Target, a PTS EIIB type-2 domain-containing protein from Bacillota: MKIACVCAMGLGSSLILRMTVETALKQLHMKDVEVEVVDTSTARGSQADIIVSSHSFCEQLSDMGVAMIEVVNYTDANYIKEQLQKILFAQ
Starting binder, an antibody Fv with heavy chain (HC) and light chain (LC): VH: QVQLQQSGAEVKKPGESLKISCKGSGYSFTSYFIGWVRQMPGKGLEWMGIIAPDVGDTRYSPSFQGQVTISADKSISTAYMQWSSLKASDTAMYYCARIELIVGGGSPPQVDWVFDIWGQGTMVTVSS VL: DIQMTQSPSTLSASVGDRVTITCRASQSDSISVAWYQQKPGKAPKLLIYQASTLQSGVPSRFSGSESGTEFTLTISSLQPDDFATYYCQQTTKHPLTFGQGTKLEIK

In silico complex, binder last:
Amino acid sequence: MKIACVCAMGLGSSLILRMTVETALKQLHMKDVEVEVVDTSTARGSQADIIVSSHSFCEQLSDMGVAMIEVVNYTDANYIKEQLQKILFAQ
Amino acid sequence: QVQLQQSGAEVKKPGESLKISCKGSGYSFTSYFIGWVRQMPGKGLEWMGIIAPDVGDTRYSPSFQGQVTISADKSISTAYMQWSSLKASDTAMYYCARIELIVGGGSPPQVDWVFDIWGQGTMVTVSS
Amino acid sequence: DIQMTQSPSTLSASVGDRVTITCRASQSDSISVAWYQQKPGKAPKLLIYQASTLQSGVPSRFSGSESGTEFTLTISSLQPDDFATYYCQQTTKHPLTFGQGTKLEIK
């Protein structure tokens, strides 16, 4: 499984978002999940199963047909944990 | 010390309602799903449904859709199954089990629903 | 729905025997299987998941394998504690389905 955190390059928030996603994955005991930080053009070329990003980037990428986790608070690991569970439960 | 503790045995009459419980302890209850399994006397195991207690989402086996209600109260680490009107054919052992999700490789990724810890069971007897 | 057909329904064997229980899926698409042991009056216990991965605390005489639509549980040297009913379950596609069970008895 591959999760793409879509952020502007060089922002500290991109590292925080990646750490928050990894915290949620650890809480769910998920293994063999690749987490990467990319920009929107790299995200379009990626084989991501899930996109985690802000509203504006999720909207820009809405045509990709992949699951989206839209975040407001980049440190809210519980929110990401809940959204991951909803995506997995729908499988 | 991870365990699921189920409520005690029940003896009921047809038409009565019932709610049985499954309390998780020794682990993070909201980090796992809970499944329910029926075993009729002398018979095999039947999957009834599952719940994600953190978000409240449920999924039912087609054989049990509309027959029971699965719910949870995450504030007390407890899942429930309830009947609005019991039938004699509901006489069975009912197990809850913790589900560990295992995400495999592949495209798309495979999700496995593994029942790793089981409660002791609740015997429900429905007779006139 | 994926049906899991388990065979044999009853198996008689002696202590020390190699025992094989088979579970056949009605479809071959990317499915995985778990195996459970249930003793009389007790809850099922997970033995194997993902067809061949041994659950922690389960003796190494238990093993699992898959070939096409066929999944096997093997006990390499049967012990007295192994008398039980064994169930397979396909764990991947909803609805999740169990095999009908195999009762393992001492000869």

The site first. The binder sat on the target's last helix and the loops beside it. On that helix, Lys81, Glu82, Gln85 and Lys86 offered charge and polarity, while Leu88 and Phe89 offered grease. Around it lay Met1, the stretch from Gln27 to Val33, Asp49, and the chain end at Ala90 and Gln91. All the listed contacts came from the HC, none from the LC. Numbering is sequential along each chain, not an antibody scheme.

In the starting design, CDR-H1 reached the 27-29 stretch and the helix, CDR-H2 lay along the helix around Phe89, and CDR-H3 covered Met1, Asp49, Leu88, Phe89 and Gln91. The structures and the changes in binding described here all come from computation; nobody measured them. Each candidate was built on the working design, meaning the best one so far.

Candidate 1 was D57G in CDR-H2 of the HC. With D57G, the binder was expected to bind far less tightly, so the working design stayed put. HC Asp57 had rested against target Phe89. Glycine has no side chain to do that, which probably contributed, but the model found no placement it trusted for this variant, so the new contacts are unknown.

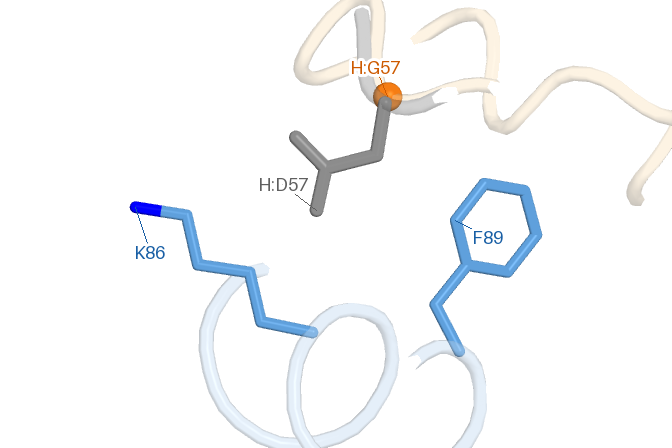
Close-up of HC D57G near target Lys86 and Phe89, with the old side chain in gray, the new one in orange and the target in blue. Only one of the repeated predictions is pictured each time, with dashes for its possible hydrogen bonds; the discussion ignores those that don't recur across predictions.

Candidate 2 was a variant with a single change, T30I, in CDR-H1 of the HC. Predicted verdict: strongly destabilizing for binding, and not kept. The Thr30 side chain had hydrogen-bonded to target Lys81, while its backbone bonded to Gln85. Isoleucine's side chain is purely hydrocarbon and can't make the first of those bonds, a plausible reason for the drop. No reliable pose came out to show what replaced it.

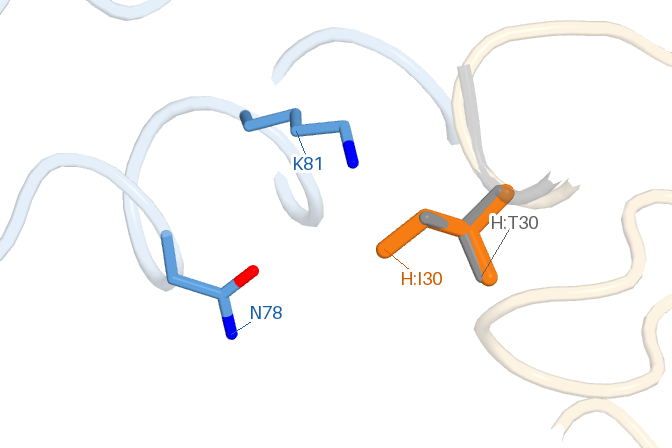
Close-up of HC T30I near target Asn78 and Lys81, with the variant laid onto the earlier design's pose.

Candidate 3 was V55Q, in CDR-H2 of the HC. Here's my read on V55Q: probably no real difference in affinity, going by the prediction, so the valine stayed. Val55 had packed against target Glu82 and Lys86. Gln55 kept the Lys86 contact, and its side chain added hydrogen bonds to Gln85 and to the backbone of Glu82. My inference is that polar contacts gained roughly paid for greasy contact lost, on a stretch of helix that can accommodate either.

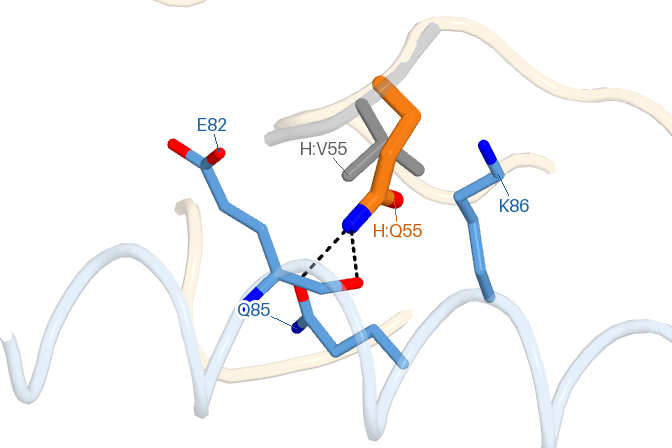
Close-up of HC V55Q near target Glu82, Gln85 and Lys86.

Candidate 4 was Y32T, in CDR-H1 of the HC. For this binder, Y32T was predicted to hinder binding badly, and the working design was unchanged. Tyr32 had stacked its bulk against target His29. Threonine is much smaller and has no aromatic ring, so it likely left His29 poorly covered. That is inferred from the old contact alone, since the modelled complex was too uncertain to read.

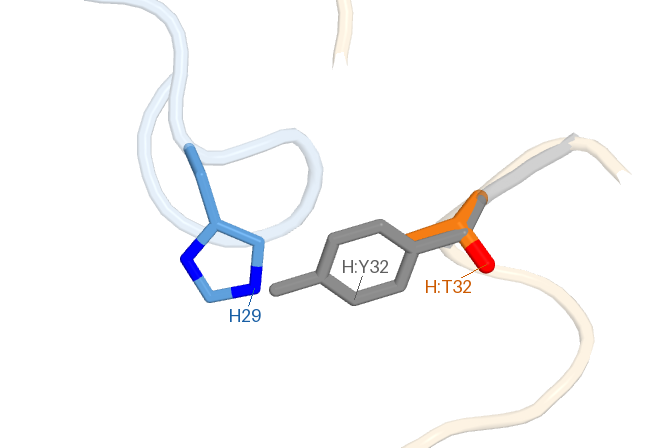
Close-up of HC Y32T near target His29, with the variant laid onto the earlier design's pose.

Candidate 5 combined three HC mutations, Y32N + I51Y + D57T. With Y32N + I51Y + D57T, the binder was expected to bind far less tightly, and none of the three was carried forward. Before the change, Tyr32 packed on target His29, Asp57 lay against Phe89, and Ile51 only grazed Phe89. Asparagine gave up the aromatic ring at 32, which may have hurt, but the three came together and the blame can't be divided. The new interface couldn't be placed with any confidence either.

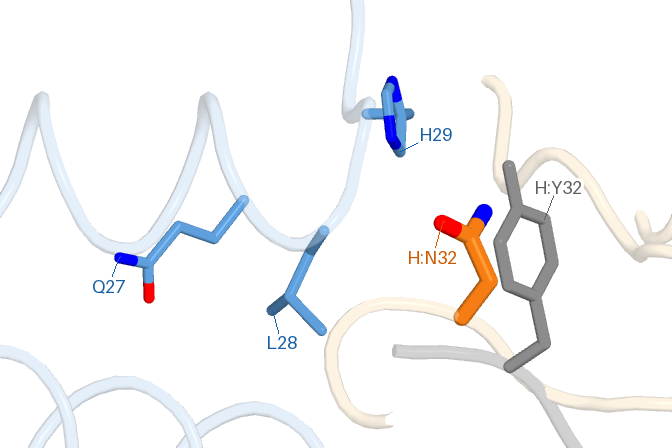
Close-up of HC Y32N near target Gln27, Leu28 and His29.

Candidate 6 was a variant with one change, S31G, in CDR-H1 of the HC. Predicted verdict: destabilizing for binding, so serine was retained. The Ser31 side chain had hydrogen-bonded to the backbone of target Gln27. Glycine has no side chain and so can't make that bond, which is the likeliest explanation. The variant's own pose was too unsure to add anything.

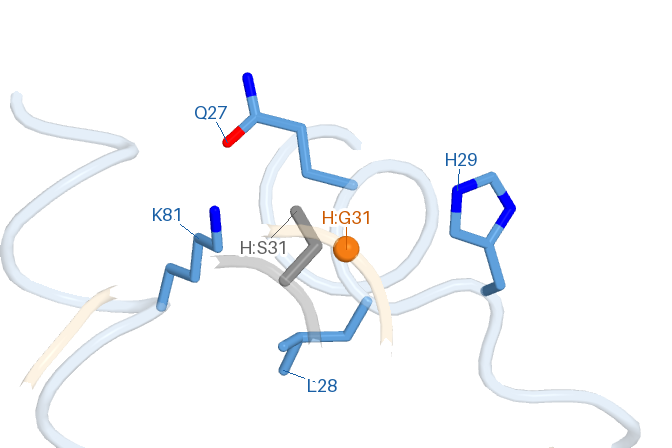
Close-up of HC S31G near target Gln27, Leu28, His29 and Lys81.

Candidate 7 was Y32F, in CDR-H1 of the HC. Here's my read on Y32F: probably a gain in affinity, according to the model, and Phe32 became part of the working design. Both the old tyrosine and the new phenylalanine packed against target His29. The only chemical difference is the hydroxyl, which had no listed hydrogen bond to the target. Keeping the ring explains why nothing was lost; the contacts don't really show where the improvement came from.

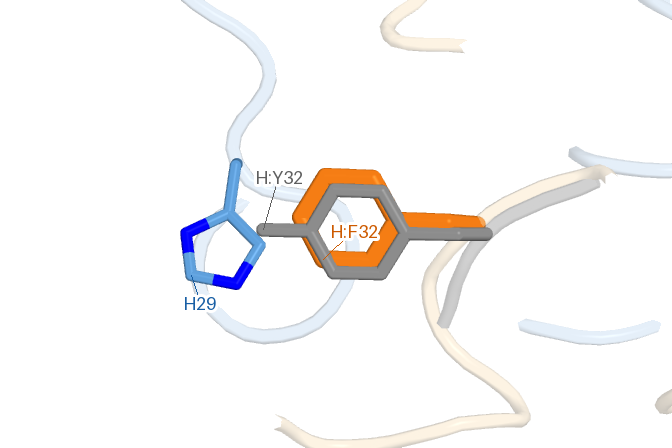
Close-up of HC Y32F near target His29.

Candidate 8 was V103G, in CDR-H3 of the HC, now on top of Phe32. For this binder, V103G was predicted to hinder binding, and it was dropped. Val103 had packed on target Met1. Gly103 instead made a backbone-to-backbone hydrogen bond with Lys31, and HC Glu100 picked up a salt bridge to the same lysine. Against that, HC Asp54 lost its hydrogen bond to Gln85, HC Val55 lost its packing on Lys86, and Thr30 swapped its side-chain bond to Lys81 for a backbone one. The new polar contacts apparently didn't make up for the lost hydrophobic side chain and the losses elsewhere.

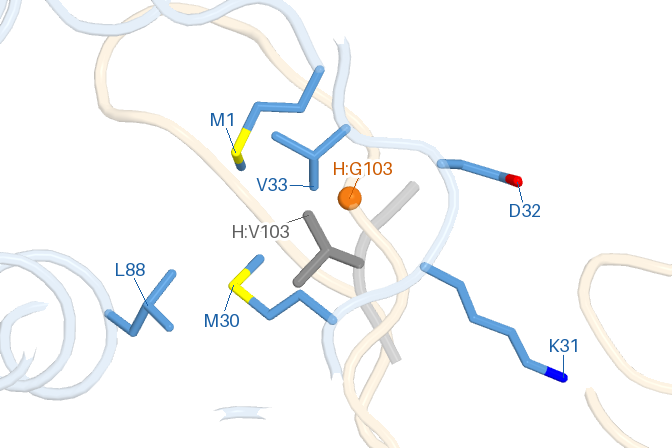
Close-up of HC V103G near target Met1, Met30, Lys31, Asp32, Val33 and Leu88.

Candidate 9 was I51W, in CDR-H2 of the HC. With I51W, the binder was expected to bind less tightly, so isoleucine stayed. Ile51 had only brushed target Phe89, and Trp51 held no lasting contact with the target at all. Nearby, Asp54 lost its hydrogen bond to Gln85 and Val55 its packing on Glu82. Tryptophan is much larger than isoleucine, and I'd guess the extra bulk disturbed those neighbors.

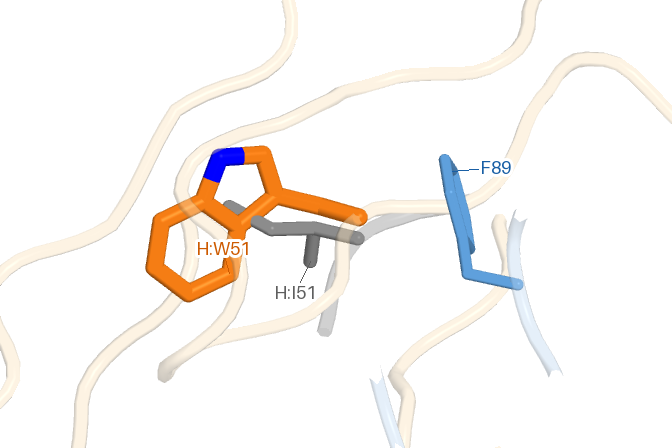
Close-up of HC I51W near target Phe89.

Candidate 10 was a variant with one change, T58N, in CDR-H2 of the HC. Predicted verdict: destabilizing for binding, and not adopted. Thr58 had made only marginal contact with target Phe89, and Asn58 did the same. The one listed loss was remote: HC Val111, in CDR-H3, no longer packed on Gln91. That doesn't give a convincing account of the result, so I'd leave the cause open.

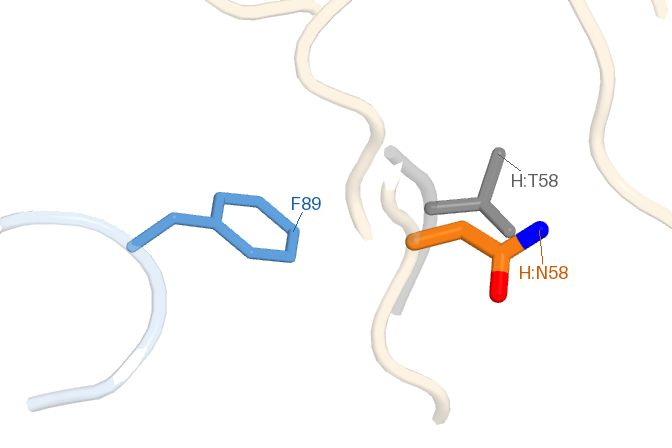
Close-up of HC T58N near target Phe89.

Candidate 11 was F33V, in CDR-H1 of the HC. Here's my read on F33V: probably a large loss in affinity, as the model has it, and the working design kept its phenylalanine. Phe33 had packed on target Gln85 and Phe89, near the middle of the helix surface. Valine is smaller and not aromatic, so it probably covered Phe89 less well. The model gave no dependable pose to check that against.

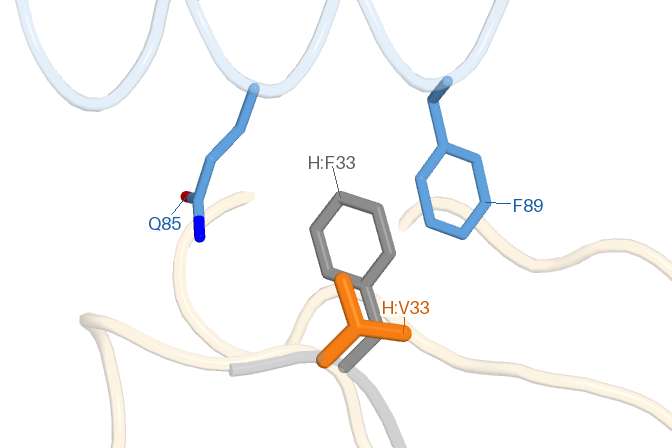
Close-up of HC F33V near target Gln85 and Phe89.

Candidate 12 was F33L, at the same HC position. For this binder, F33L was predicted to hinder binding severely, and it was not kept. The contacts at stake were again those with target Gln85 and Phe89. Leucine is greasy and bigger than valine but still has no ring, which suggests that hydrophobicity alone wasn't enough here. Again, the predicted complex was too shaky to show the new contacts.

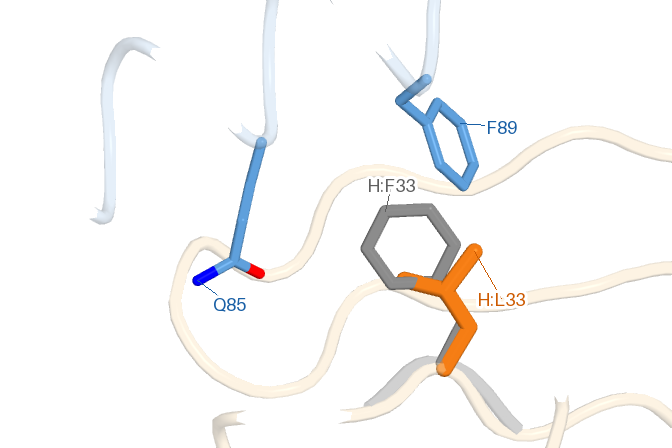
Close-up of HC F33L near target Gln85 and Phe89, with the variant laid onto the earlier design's pose.

Candidate 13 combined S31E + L101F + G106M, one HC mutation in CDR-H1 and two in CDR-H3. With S31E + L101F + G106M, the binder was expected to bind less tightly, and all three were left behind. Glu31 packed on target Gln27 and Lys81 and hydrogen-bonded to His29, but the serine's bond to the Gln27 backbone was gone. Phe101 kept Leu88 and added Met30, Val103 also reached Met30, and residue 106 held no steady contact before or after. On paper that looks like more contact, so the list doesn't explain the loss, nor can it be pinned on one mutation.

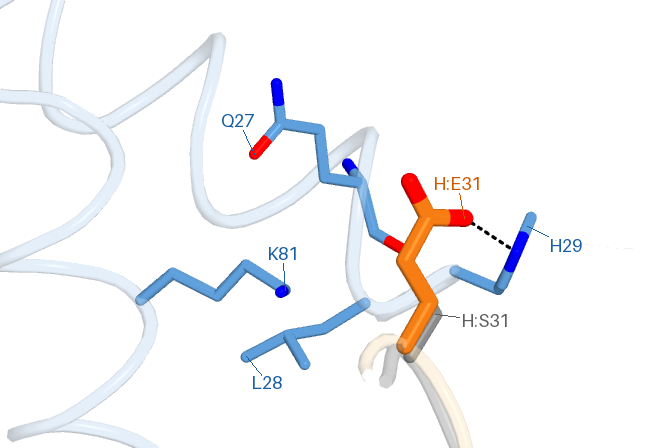
Close-up of HC S31E near target Gln27, Leu28, His29 and Lys81.

Candidate 14 was a variant with one change, P109L, in CDR-H3 of the HC. Predicted verdict: strongly stabilizing for binding, and Leu109 joined Phe32 in the working design. Pro109 had packed on target Met1 and Asp49; Leu109 kept both and added Gln91. Val103 also gained packing on Met30 and Leu88, and the backbone of HC Gly106 hydrogen-bonded to Asp49. Leucine's longer hydrophobic side chain probably filled this area better.

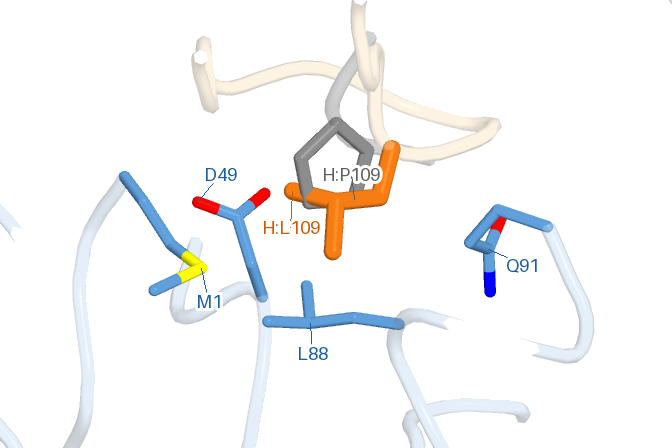
Close-up of HC P109L near target Met1, Asp49, Leu88 and Gln91.

Candidate 15 was R59Y, in CDR-H2 of the HC. Here's my read on R59Y: probably a large loss in affinity, by the model's estimate, so arginine stayed. The Arg59 side chain had hydrogen-bonded to the backbone of target Phe89 and Gln91 while packing on Phe89. Tyrosine is aromatic but lacks arginine's charged, multiply bonding end group, so it likely couldn't replace both bonds. What it did instead is unknown, as no pose was trustworthy.

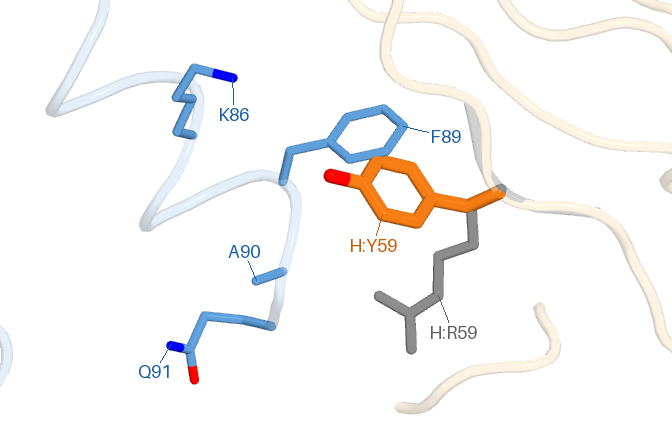
Close-up of HC R59Y near target Lys86, Phe89, Ala90 and Gln91, with the variant laid onto the earlier design's pose.

Candidate 16 combined A52S + D57L + P108G, two HC mutations in CDR-H2 and one in CDR-H3. For this binder, A52S + D57L + P108G was predicted to help binding, and all three entered the working design. Ser52 kept the packing on target Phe89 and added a hydrogen bond to Gln85. Leu57 gave up Asp57's salt bridge with Lys86 but packed on Gln85, Lys86 and Phe89. Residue 108 touched the target only lightly either way. Greasy cover over Phe89 may have outweighed the lost salt bridge, though the three mutations were never separated.

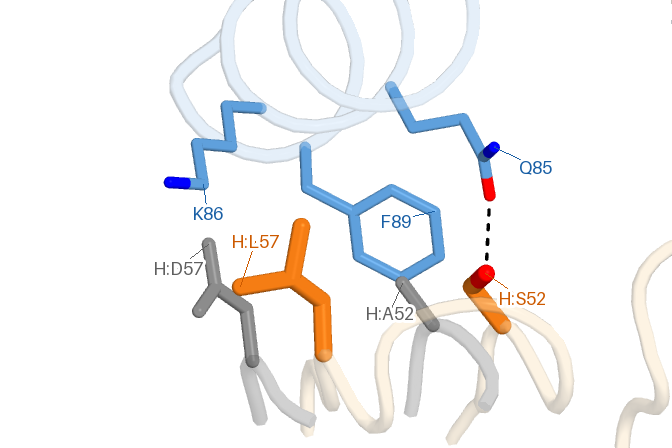
Close-up of HC D57L and A52S near target Gln85, Lys86 and Phe89.

That last candidate was the overall best, predicted to bind far more tightly than the start. It carried Y32F, A52S, D57L, P108G and P109L, all in the HC: VH: QVQLQQSGAEVKKPGESLKISCKGSGYSFTSFFIGWVRQMPGKGLEWMGIISPDVGLTRYSPSFQGQVTISADKSISTAYMQWSSLKASDTAMYYCARIELIVGGGSGLQVDWVFDIWGQGTMVTVSS VL: DIQMTQSPSTLSASVGDRVTITCRASQSDSISVAWYQQKPGKAPKLLIYQASTLQSGVPSRFSGSESGTEFTLTISSLQPDDFATYYCQQTTKHPLTFGQGTKLEIK

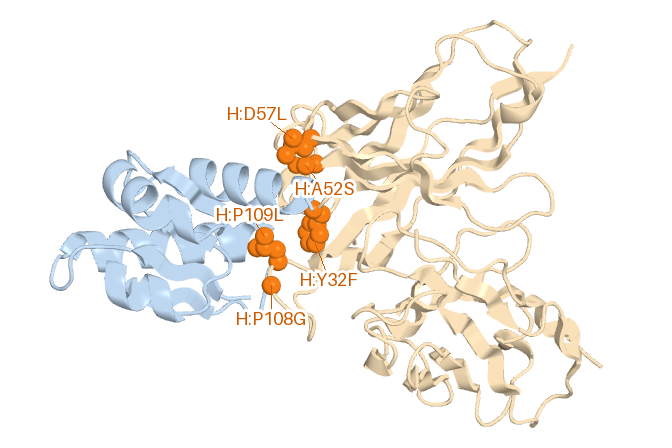
The whole final complex, with the target in pale blue, the binder in pale orange and the side chains that differ from the start as orange spheres.

So what does this target want? The predictions favor an HC built around target Phe89. Position 33 should be phenylalanine, since both smaller, ring-free replacements were predicted to fail badly. Position 32 wants an aromatic ring against His29, with phenylalanine preferred over tyrosine. Arg59 should stay for its bonds to the backbone at the chain end, and Thr30 and Ser31 for their small, hydrogen-bonding side chains.

In CDR-H3, leucine at 109 is the best-supported improvement because it was tested alone, and 103 should keep a hydrophobic side chain. Position 57 shouldn't be stripped to glycine; leucine there and serine at 52 look promising, but only as part of a set. Position 55 tolerates valine or glutamine. I'd avoid tryptophan at 51 and asparagine at 58, the latter without knowing why it hurt. Asp54 was never mutated, but its salt bridge to Lys81 persisted into the final model, so I'd leave it alone.